Side-chain substitutions in a nanobody against an Aha1-like domain protein

The target is the Activator of Hsp90 ATPase homologue 1/2-like C-terminal domain-containing protein from Actinomycetes.

Target sequence: MIMSVPEASQDRIEREIHIDAPIERVFRLVSEPGWFIGDGDPGKTTTTREGDVFVVEFPPYGRFPILPVKSDAPHHVSFRGGDDPARPLVEGTSTLVEFFLSERDGGTLLRVVESGFAAMYPSAERRASALEGNIEGWEMQLAFAKRDAEGGRGE

Starting nanobody, numbered sequentially along the chain: QVQLVESGGGLVQAGGSLRLSCAASGFTDSIYIQAWFRRAPGKEREFVAAIDLETDTDFYTDSVKGRFTISRDHAKNTVSLQMNSLRPEDTAVYYCAAERNKYMFRFIYGYWGQGTRVTVSA

Computed backbone of the complex, before any changes:
């Protein structure tokens, strides 16, 4: 029997940012389903609710289904995010996106963990491209959350 | 890398029709979405239509709904824009764009053509 270790680092992304704002304000911002779908201008997206799923439409990029999974205010909130509103949001059709919040240095440490890339992207080439792109994307989205929370949004 | 080449632009009278085509070539990576953008003189580039190539779901800006149809030819890796009931305000350079990764949270189109000019005379 050949012992293979799954590539855990190829299955997930972890990024964090320190935000000079109270943990409760940061939690309100990141607990909005699909807050991370956009370019920092909330006027460019439209969200509709279809049962338990929130579908964020962001032309010209598409429609993004988001399913809330858990909420443990103010320390943790999670969602499943997929790329096809017509498909259920389960392992293989979505990733799990988790936000962890803790108080640090008078502000908030916000950490995102996105996982499930191996099942969602069986092609190694597409998976590697998605991981690389989502690392850059989370850097941008976390920066938007920092800007907004420090600017007093999420009151 | 991916190269995109538009064709089918030209001069047409108001009420007329044109069909634009975008041929993609280059590496074997799958493109998940292709789009048409346009830039009128003195204006910023604006979104016109897009098609998700994995689900065949299409999207349109409001001003072209019912008049424009985006479609793809699976065999030739070509996306077309059928433009009917053209108006003078549709006059613009039309650009084909593509992106390989839908779920990237940075929301950019990574590949762009040079554009094809459409002029709609009154």
């Amino acid at each position: 029997m050949i012992m293979s270790v799954p590539e855990a680092s190829q299955d997930r992304i972890e990024r964090e940012i320190h935000i000079d704002a109270p943990i409760e304000r940061v939690f309100r911002l990141v607990s909005e389903p699909g807050w991370f779908i956009g370019d920092g201008d909330p006027g460019k997206t439209t969200t509709t609710r279809e049962g338990d799923v929130f579908v964020v439409e962001f032309p010209p990029y598409g429609r993004f289904p988001i399913l809330p999974v858990k909420s443990d205010a103010p320390h943790h909130v999670s969602f499943r995010g997929g790329d096809d509103p017509a498909r259920p949001l389960v392992e293989g059709t979505s990733t799990l996106v988790e936000f962890f919040l803790s108080e640090r240095d008078g502000g908030t440490l916000l950490r995102v963990v996105e996982s499930g890339f191996a099942a969602m992207y069986p092609s190694a080439e597409r998976r590697a491209s998605a991981l690389e792109g989502n690392i850059e994307g989370w850097e941008m989205q976390l920066a938007f959350a920092k800007r907004d929370a420090e600017g007093g949004r999420g009151e | 890398q991916v190269q995109l080449v538009e064709s089918g632009g030209g001069l047409v009278q108001a009420g007329g029709s044109l069909r634009l085509s975008c041929a993609a070539s280059g590496f074997t990576d799958s493109i998940y979405i292709q789009a048409w953008f346009r830039r009128a003189p003195g204006k910023e580039r604006e979104f016109v239509a897009a098609i998700d190539l994995e689900t065949d779901t299409d999207f349109y800006t409001d001003s072209v709904k019912g008049r424009f149809t985006i479609s793809r030819d699976h065999a030739k890796n070509t996306v077309s824009l059928q433009m009917n009931s053209l108006r003078p305000e549709d006059t613009a350079v039309y650009y084909c764009a593509a992106e390989r990764n839908k779920y990237m949270f940075r929301f950019i189109y990574g590949y762009w053509g040079q554009g094809t000019r459409v002029t709609v005379s009154a």

All structures and binding outcomes here are predictions drawn from modelled interfaces, not measurements.

The first variant carries Lys102→Leu/Ile108→Glu in the binder's CDR3. Lys102 hydrogen-bonds to the backbone of target Arg63 and Asp83 and lies against Phe64 and Asp83, while Ile108 only grazes target Tyr61. The pair is predicted to be severely damaging, and the starting design remains the incumbent. No reliable binding geometry emerges. Leucine cannot make lysine's side-chain hydrogen bonds, but that loss cannot be separated from the effect of the new glutamate.

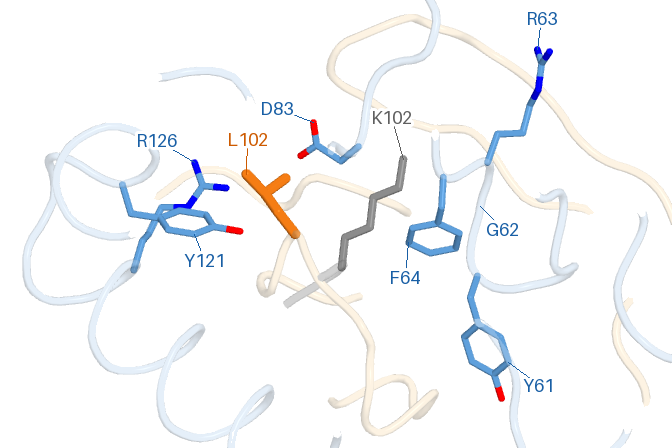
Lys102→Leu near target Arg63, Phe64 and Asp83, with the old side chain gray, the new one orange and target residues blue. These views use one predicted model apiece and draw its polar contacts as dashes; the description keeps to bonds found in a majority of the models.

Phe107→Leu alters a CDR3 residue that nestles among target Ile37, Gly38, Phe58, Tyr61 and Phe64, its backbone hydrogen-bonded to Tyr61. The substitution is predicted to be highly damaging. The model cannot place this variant with confidence. Leucine is still hydrophobic, so the largely aromatic site probably depends on the size and flat face of the ring.

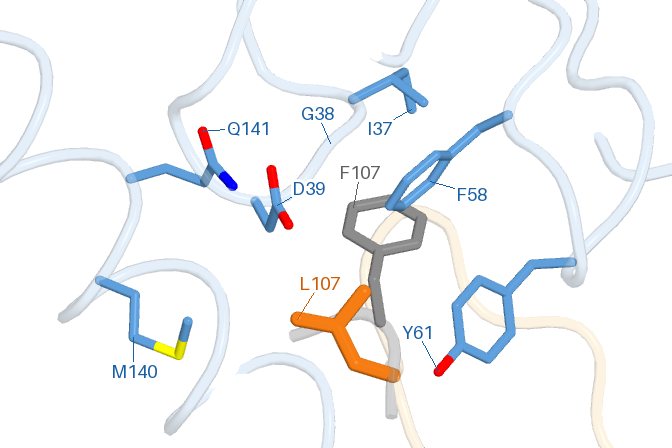
Phe107→Leu among target Ile37, Gly38, Phe58 and Tyr61.

In CDR1, Asp29→His replaces a residue with no persistent target contact. The predicted effect is severely damaging, and the binding geometry becomes uncertain. The contacts do not explain this, although an effect on loop shape or overall charge is possible.

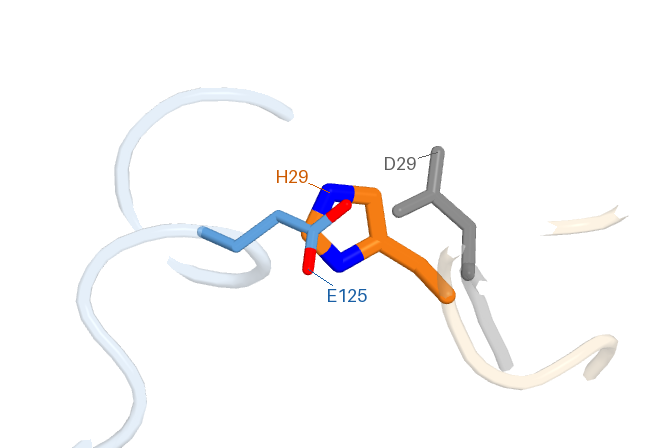
Asp29→His, superimposed on the incumbent's pose, with target Glu125.

Ala50→Lys lengthens a CDR2 side chain that just reaches target Pro60. This is predicted to be strongly damaging. With no dependable model of the complex, one can only infer that a long, charged residue fits poorly so close to the target's Pro59 and Pro60.

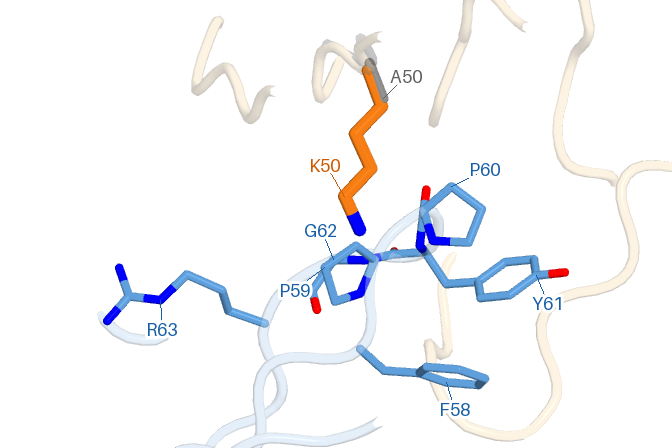
Ala50→Lys, overlaid on the incumbent's pose, beside the target segment from Phe58 to Arg63.

The next variant, Thr55→Ile, changes a CDR2 residue resting against target Asp84. It is predicted to be tolerated, about level with the incumbent, and is not carried forward. Isoleucine keeps the Asp84 contact, while binder Phe59 gains contact with target Pro60 and loses Arg63. The threonine hydroxyl appears dispensable, and the extra hydrocarbon seems to gain nothing beside a carboxylate.

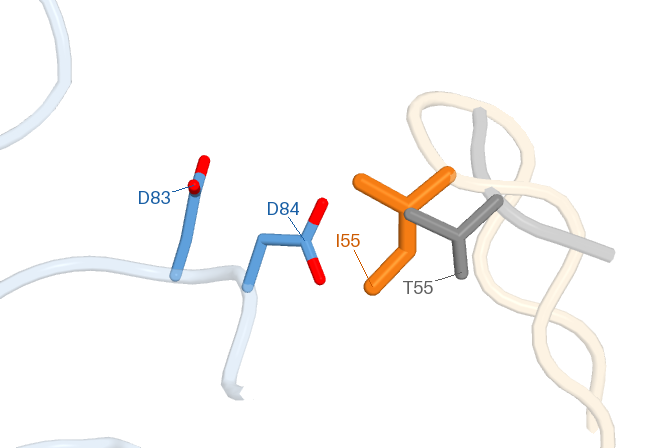
Thr55→Ile beside target Asp83 and Asp84.

Phe107→Thr puts a small, polar, branched residue in place of the ring that meets target Ile37, Phe58, Tyr61 and Phe64. It is predicted to be severely damaging. No trustworthy pose results, and, as with leucine, the likely cause is a side chain unable to fill the aromatic site.

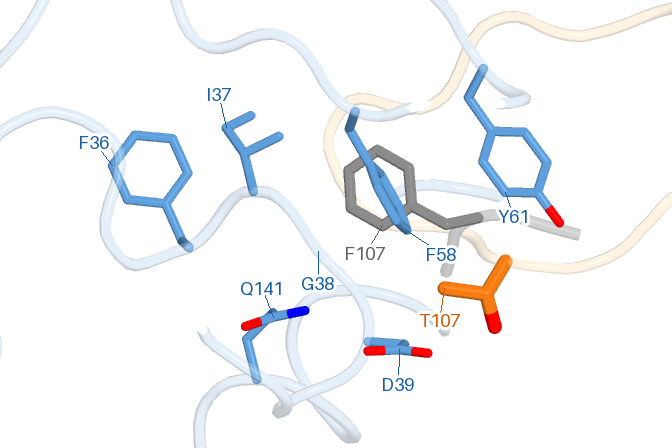
Phe107→Thr with target Phe36, Ile37, Phe58 and Tyr61.

Lys102→Leu/Phe107→Tyr changes both the lysine that bonds to the target backbone and the ring seated among the target's aromatic residues. Together they are predicted to be highly damaging, and the variant has no well-defined placement. Lost hydrogen bonds, a hydroxyl forced into a nonpolar site, or both could be responsible. Tyrosine itself cannot be judged from this pair.

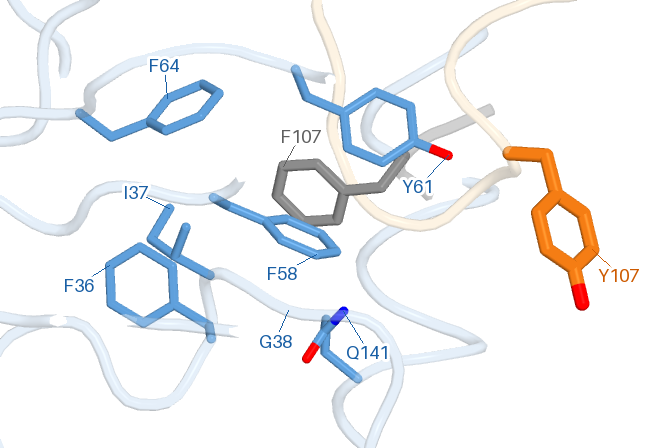
Phe107→Tyr, superimposed on the incumbent's pose, among target Ile37, Phe58, Tyr61 and Phe64.

Tyr109→Phe removes a single hydroxyl from CDR3. The tyrosine lies against target Pro60 and Tyr61 and hydrogen-bonds to the Pro60 backbone. The change is predicted to be strongly damaging, leaving the complex poorly defined. Because the ring is retained, the result suggests that the hydroxyl's bond helps fix the binder against this target loop.

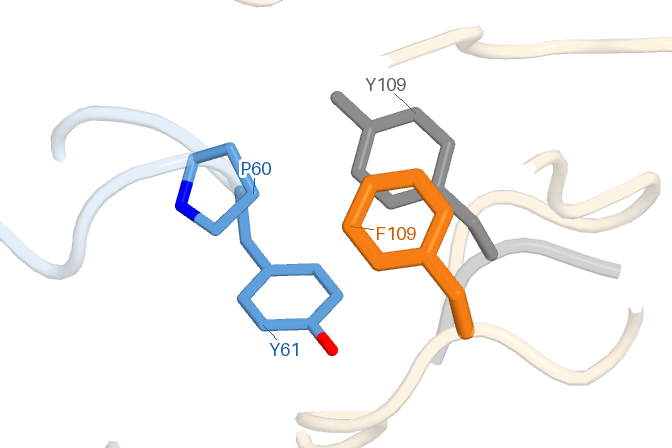
Tyr109→Phe next to target Pro60 and Tyr61.

Ile33→Leu/Lys102→Tyr reshapes a CDR1 residue touching target Tyr61 and replaces the lysine that reaches target Arg63, Phe64 and Asp83. The combination is predicted to be severely damaging. New contacts cannot be assigned reliably. A rigid tyrosine may be unable to reproduce lysine's bonds, and leucine's different branching may disturb the fit against Tyr61, but neither effect is isolated.

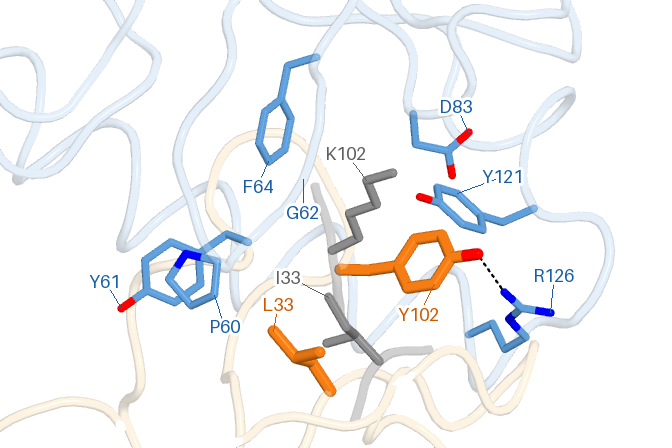
Ile33→Leu/Lys102→Tyr with target Tyr61, Phe64 and Asp83.

Ile108→Leu exchanges one isomer for another at a CDR3 position that only brushes target Tyr61. It is predicted to be damaging, and its pose is uncertain. So slight a contact does not account for the result. Isoleucine's branching near the backbone may help shape the loop between binder Phe107 and Tyr109.

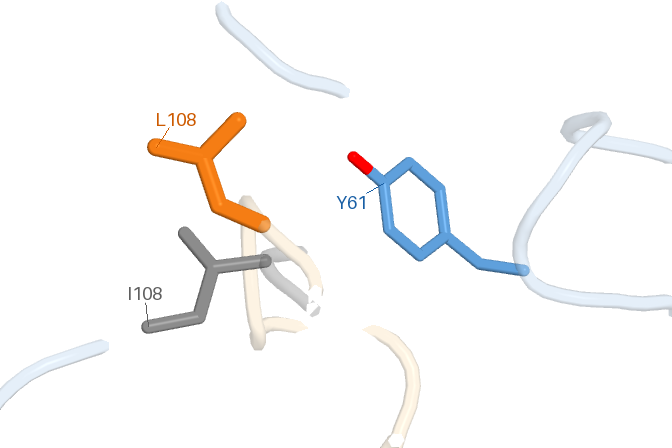
Ile108→Leu, overlaid on the incumbent's pose, near target Tyr61.

Phe59→Leu removes a CDR2 ring that lies over target Gly62 and Arg63. The substitution is predicted to be tolerated, with no clear change, and the incumbent keeps phenylalanine. Leucine touches target Glu57 and Gly62, suggesting that in this background another hydrophobic side chain can cover the strand surface about as well.

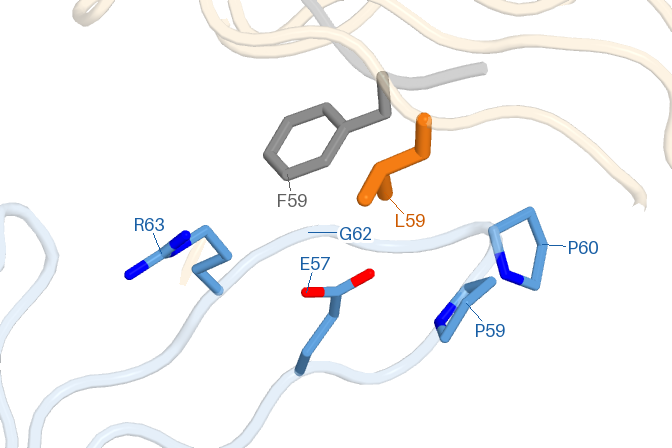
Phe59→Leu beside target Glu57, Gly62 and Arg63.

Lys102→Gln changes only the lysine that bonds to the backbone of target Arg63 and Asp83. The prediction is that it is damaging, with no secure binding geometry. Glutamine can donate hydrogen bonds but is shorter and neutral, so lysine's reach and its positive charge near Asp83 probably matter. That reading also fits the paired variants containing leucine or tyrosine here.

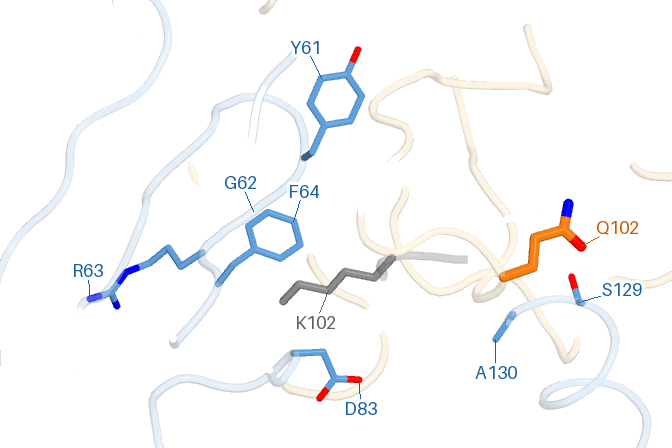
Lys102→Gln, superimposed on the incumbent's pose, near target Arg63, Phe64 and Asp83.

Asn101→Phe/Met104→His alters CDR3 where it faces a helical part of the target. Asn101 hydrogen-bonds to target Ser129, and Met104 makes only glancing contact with target Asn134. The pair is predicted to be advantageous and becomes the incumbent. Phe101 rests against target Arg126 and Ser129, while His104 meets target Gly133 and bonds through its backbone to Asn134. Broader coverage of the helix plausibly outweighs the lost Ser129 bond, though neither substitution can be credited alone.

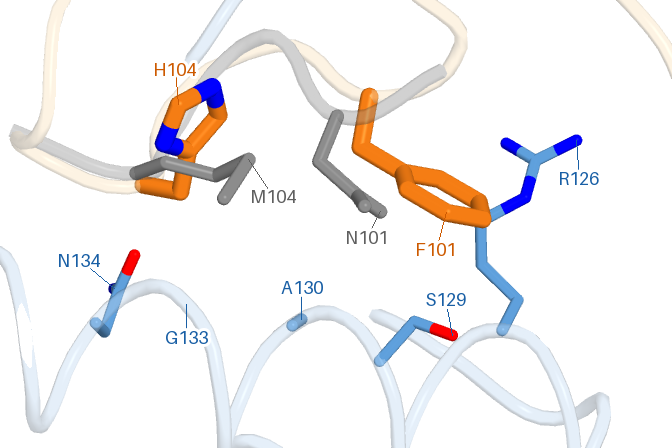
Asn101→Phe/Met104→His along target Arg126, Ser129, Gly133 and Asn134.

On this new background comes Phe59→Glu/Phe101→Tyr. Phe59 now touches target Glu57, Gly62 and Arg63, and Phe101 touches target Arg126 and Ser129. The variant is predicted to be severely damaging and is set aside. Tyr101 preserves the helix contacts, whereas Glu59 gives up those of the ring and meets target Pro59 instead. Lost packing and repulsion from target Glu57 are plausible causes, although a cost from the tyrosine hydroxyl cannot be excluded.

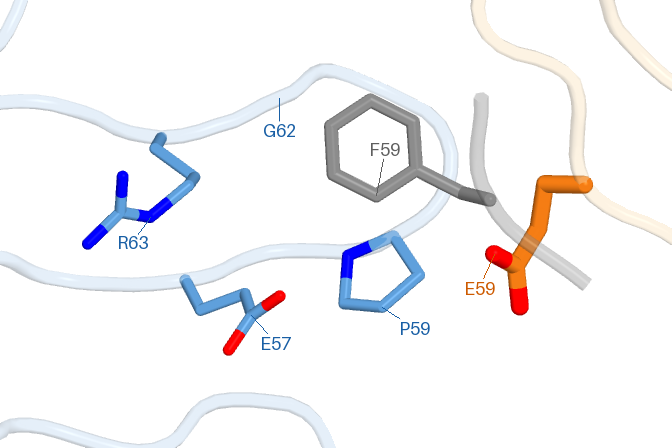
Phe59→Glu with target Glu57, Pro59, Gly62 and Arg63.

Phe105→Thr replaces a CDR3 ring that contacts target Phe36, Ile37, Asn134, Gly137 and Trp138, in a residue whose backbone bonds to target Gln141. It is predicted to be strongly advantageous and joins Phe101 and His104 in the incumbent. Threonine gives up Phe36 and Ile37 but retains Gly137, Trp138 and the Gln141 bond, and it forms hydrogen bonds with both the backbone and side chain of Asn134. Nearby, binder Phe101 gains target Tyr121 and Ala130, and binder Tyr103 gains target Gly133. The smaller, polar residue probably lets the loop settle more closely along the helix, so even a well-contacted ring can limit the fit of its neighbors.

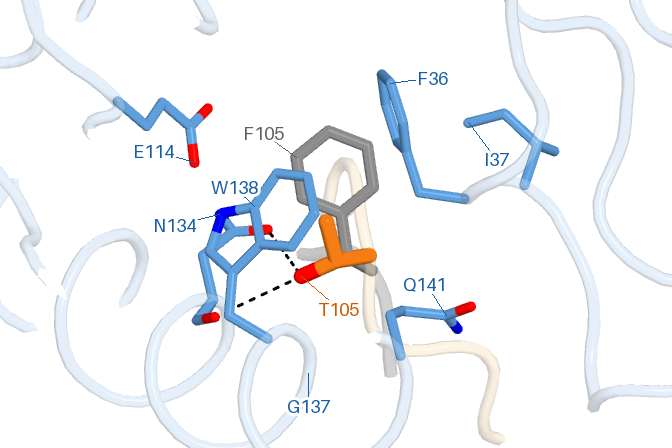
Phe105→Thr among target Phe36, Ile37, Asn134, Trp138 and Gln141.

Phe59→Leu/His104→Gly alters both CDR2 and CDR3. In the incumbent, Phe59 covers target Glu57, Gly62 and Arg63. His104 now hydrogen-bonds to target Asp83, Thr95 and Glu114, lies against Thr95 and Met120, and keeps its backbone bond to Asn134. The pair is predicted to be highly damaging and is not retained. Gly104 preserves only the backbone bond, and Leu59 shifts to target Pro59. Binder Phe37 also loses target Pro60, and binder Phe101 loses target Ala130. Since Phe59→Leu is tolerated in the starting design, loss of the histidine's polar network is the likelier cause, although leucine sits differently here and may contribute.

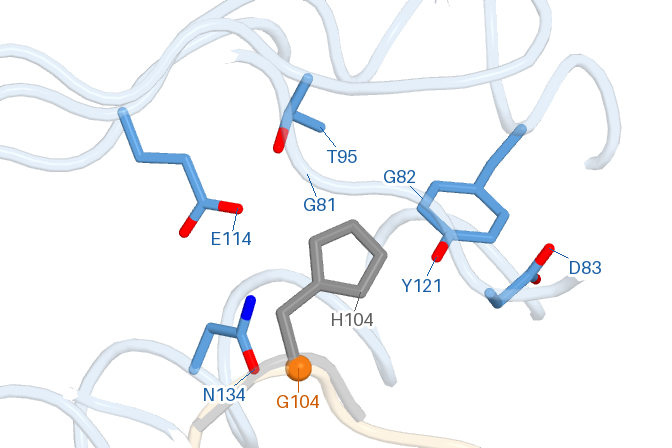
His104→Gly near target Asp83, Thr95, Glu114 and Asn134.

The best design overall carries Asn101→Phe/Met104→His/Phe105→Thr. Relative to the start, this set is predicted to be strongly advantageous, and its interface is modelled with confidence.

Final sequence: QVQLVESGGGLVQAGGSLRLSCAASGFTDSIYIQAWFRRAPGKEREFVAAIDLETDTDFYTDSVKGRFTISRDHAKNTVSLQMNSLRPEDTAVYYCAAERFKYHTRFIYGYWGQGTRVTVSA

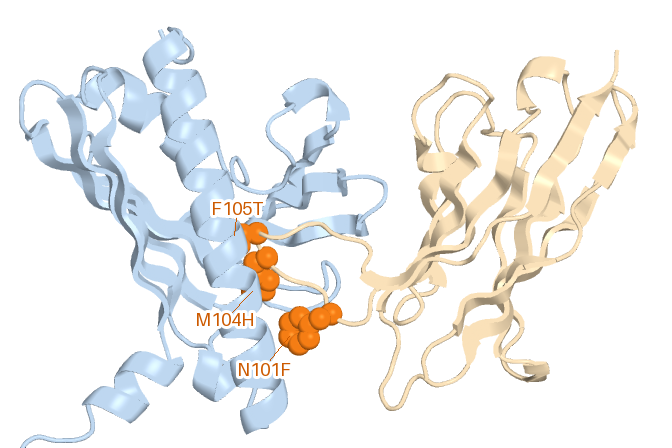
The whole final complex, with the target pale blue, the binder pale orange and the side chains that differ from the start as orange spheres.

The predictions favor a binder whose CDR3 engages both the target segment from Phe58 to Phe64 and the helical surface from Arg126 to Gln141. Against the former, they favor phenylalanine at binder position 107 to fill the aromatic site, tyrosine at 109 to bond to the Pro60 backbone, and lysine at 102 to reach the backbone of Arg63 and Asp83. Along the helix, they favor the small hydrogen-bonding threonine over phenylalanine at 105, in the company of Phe101 and His104. In that setting the ring at 101 spreads over the helix, and the histidine finds polar partners in target Asp83, Thr95 and Glu114.

There is some latitude in CDR2, where the starting design accepts isoleucine at 55 or leucine at 59 without predicted gain. The predictions discourage shrinking binder Phe107, removing the Tyr109 hydroxyl, neutralizing Lys102 or placing lysine at 50. Glutamate at 59 and glycine at 104 are also suspect, though only on the evidence of paired substitutions. Binder Asp29 and Ile108 are best retained, since little direct contact with the target does not mean that a position is free to change.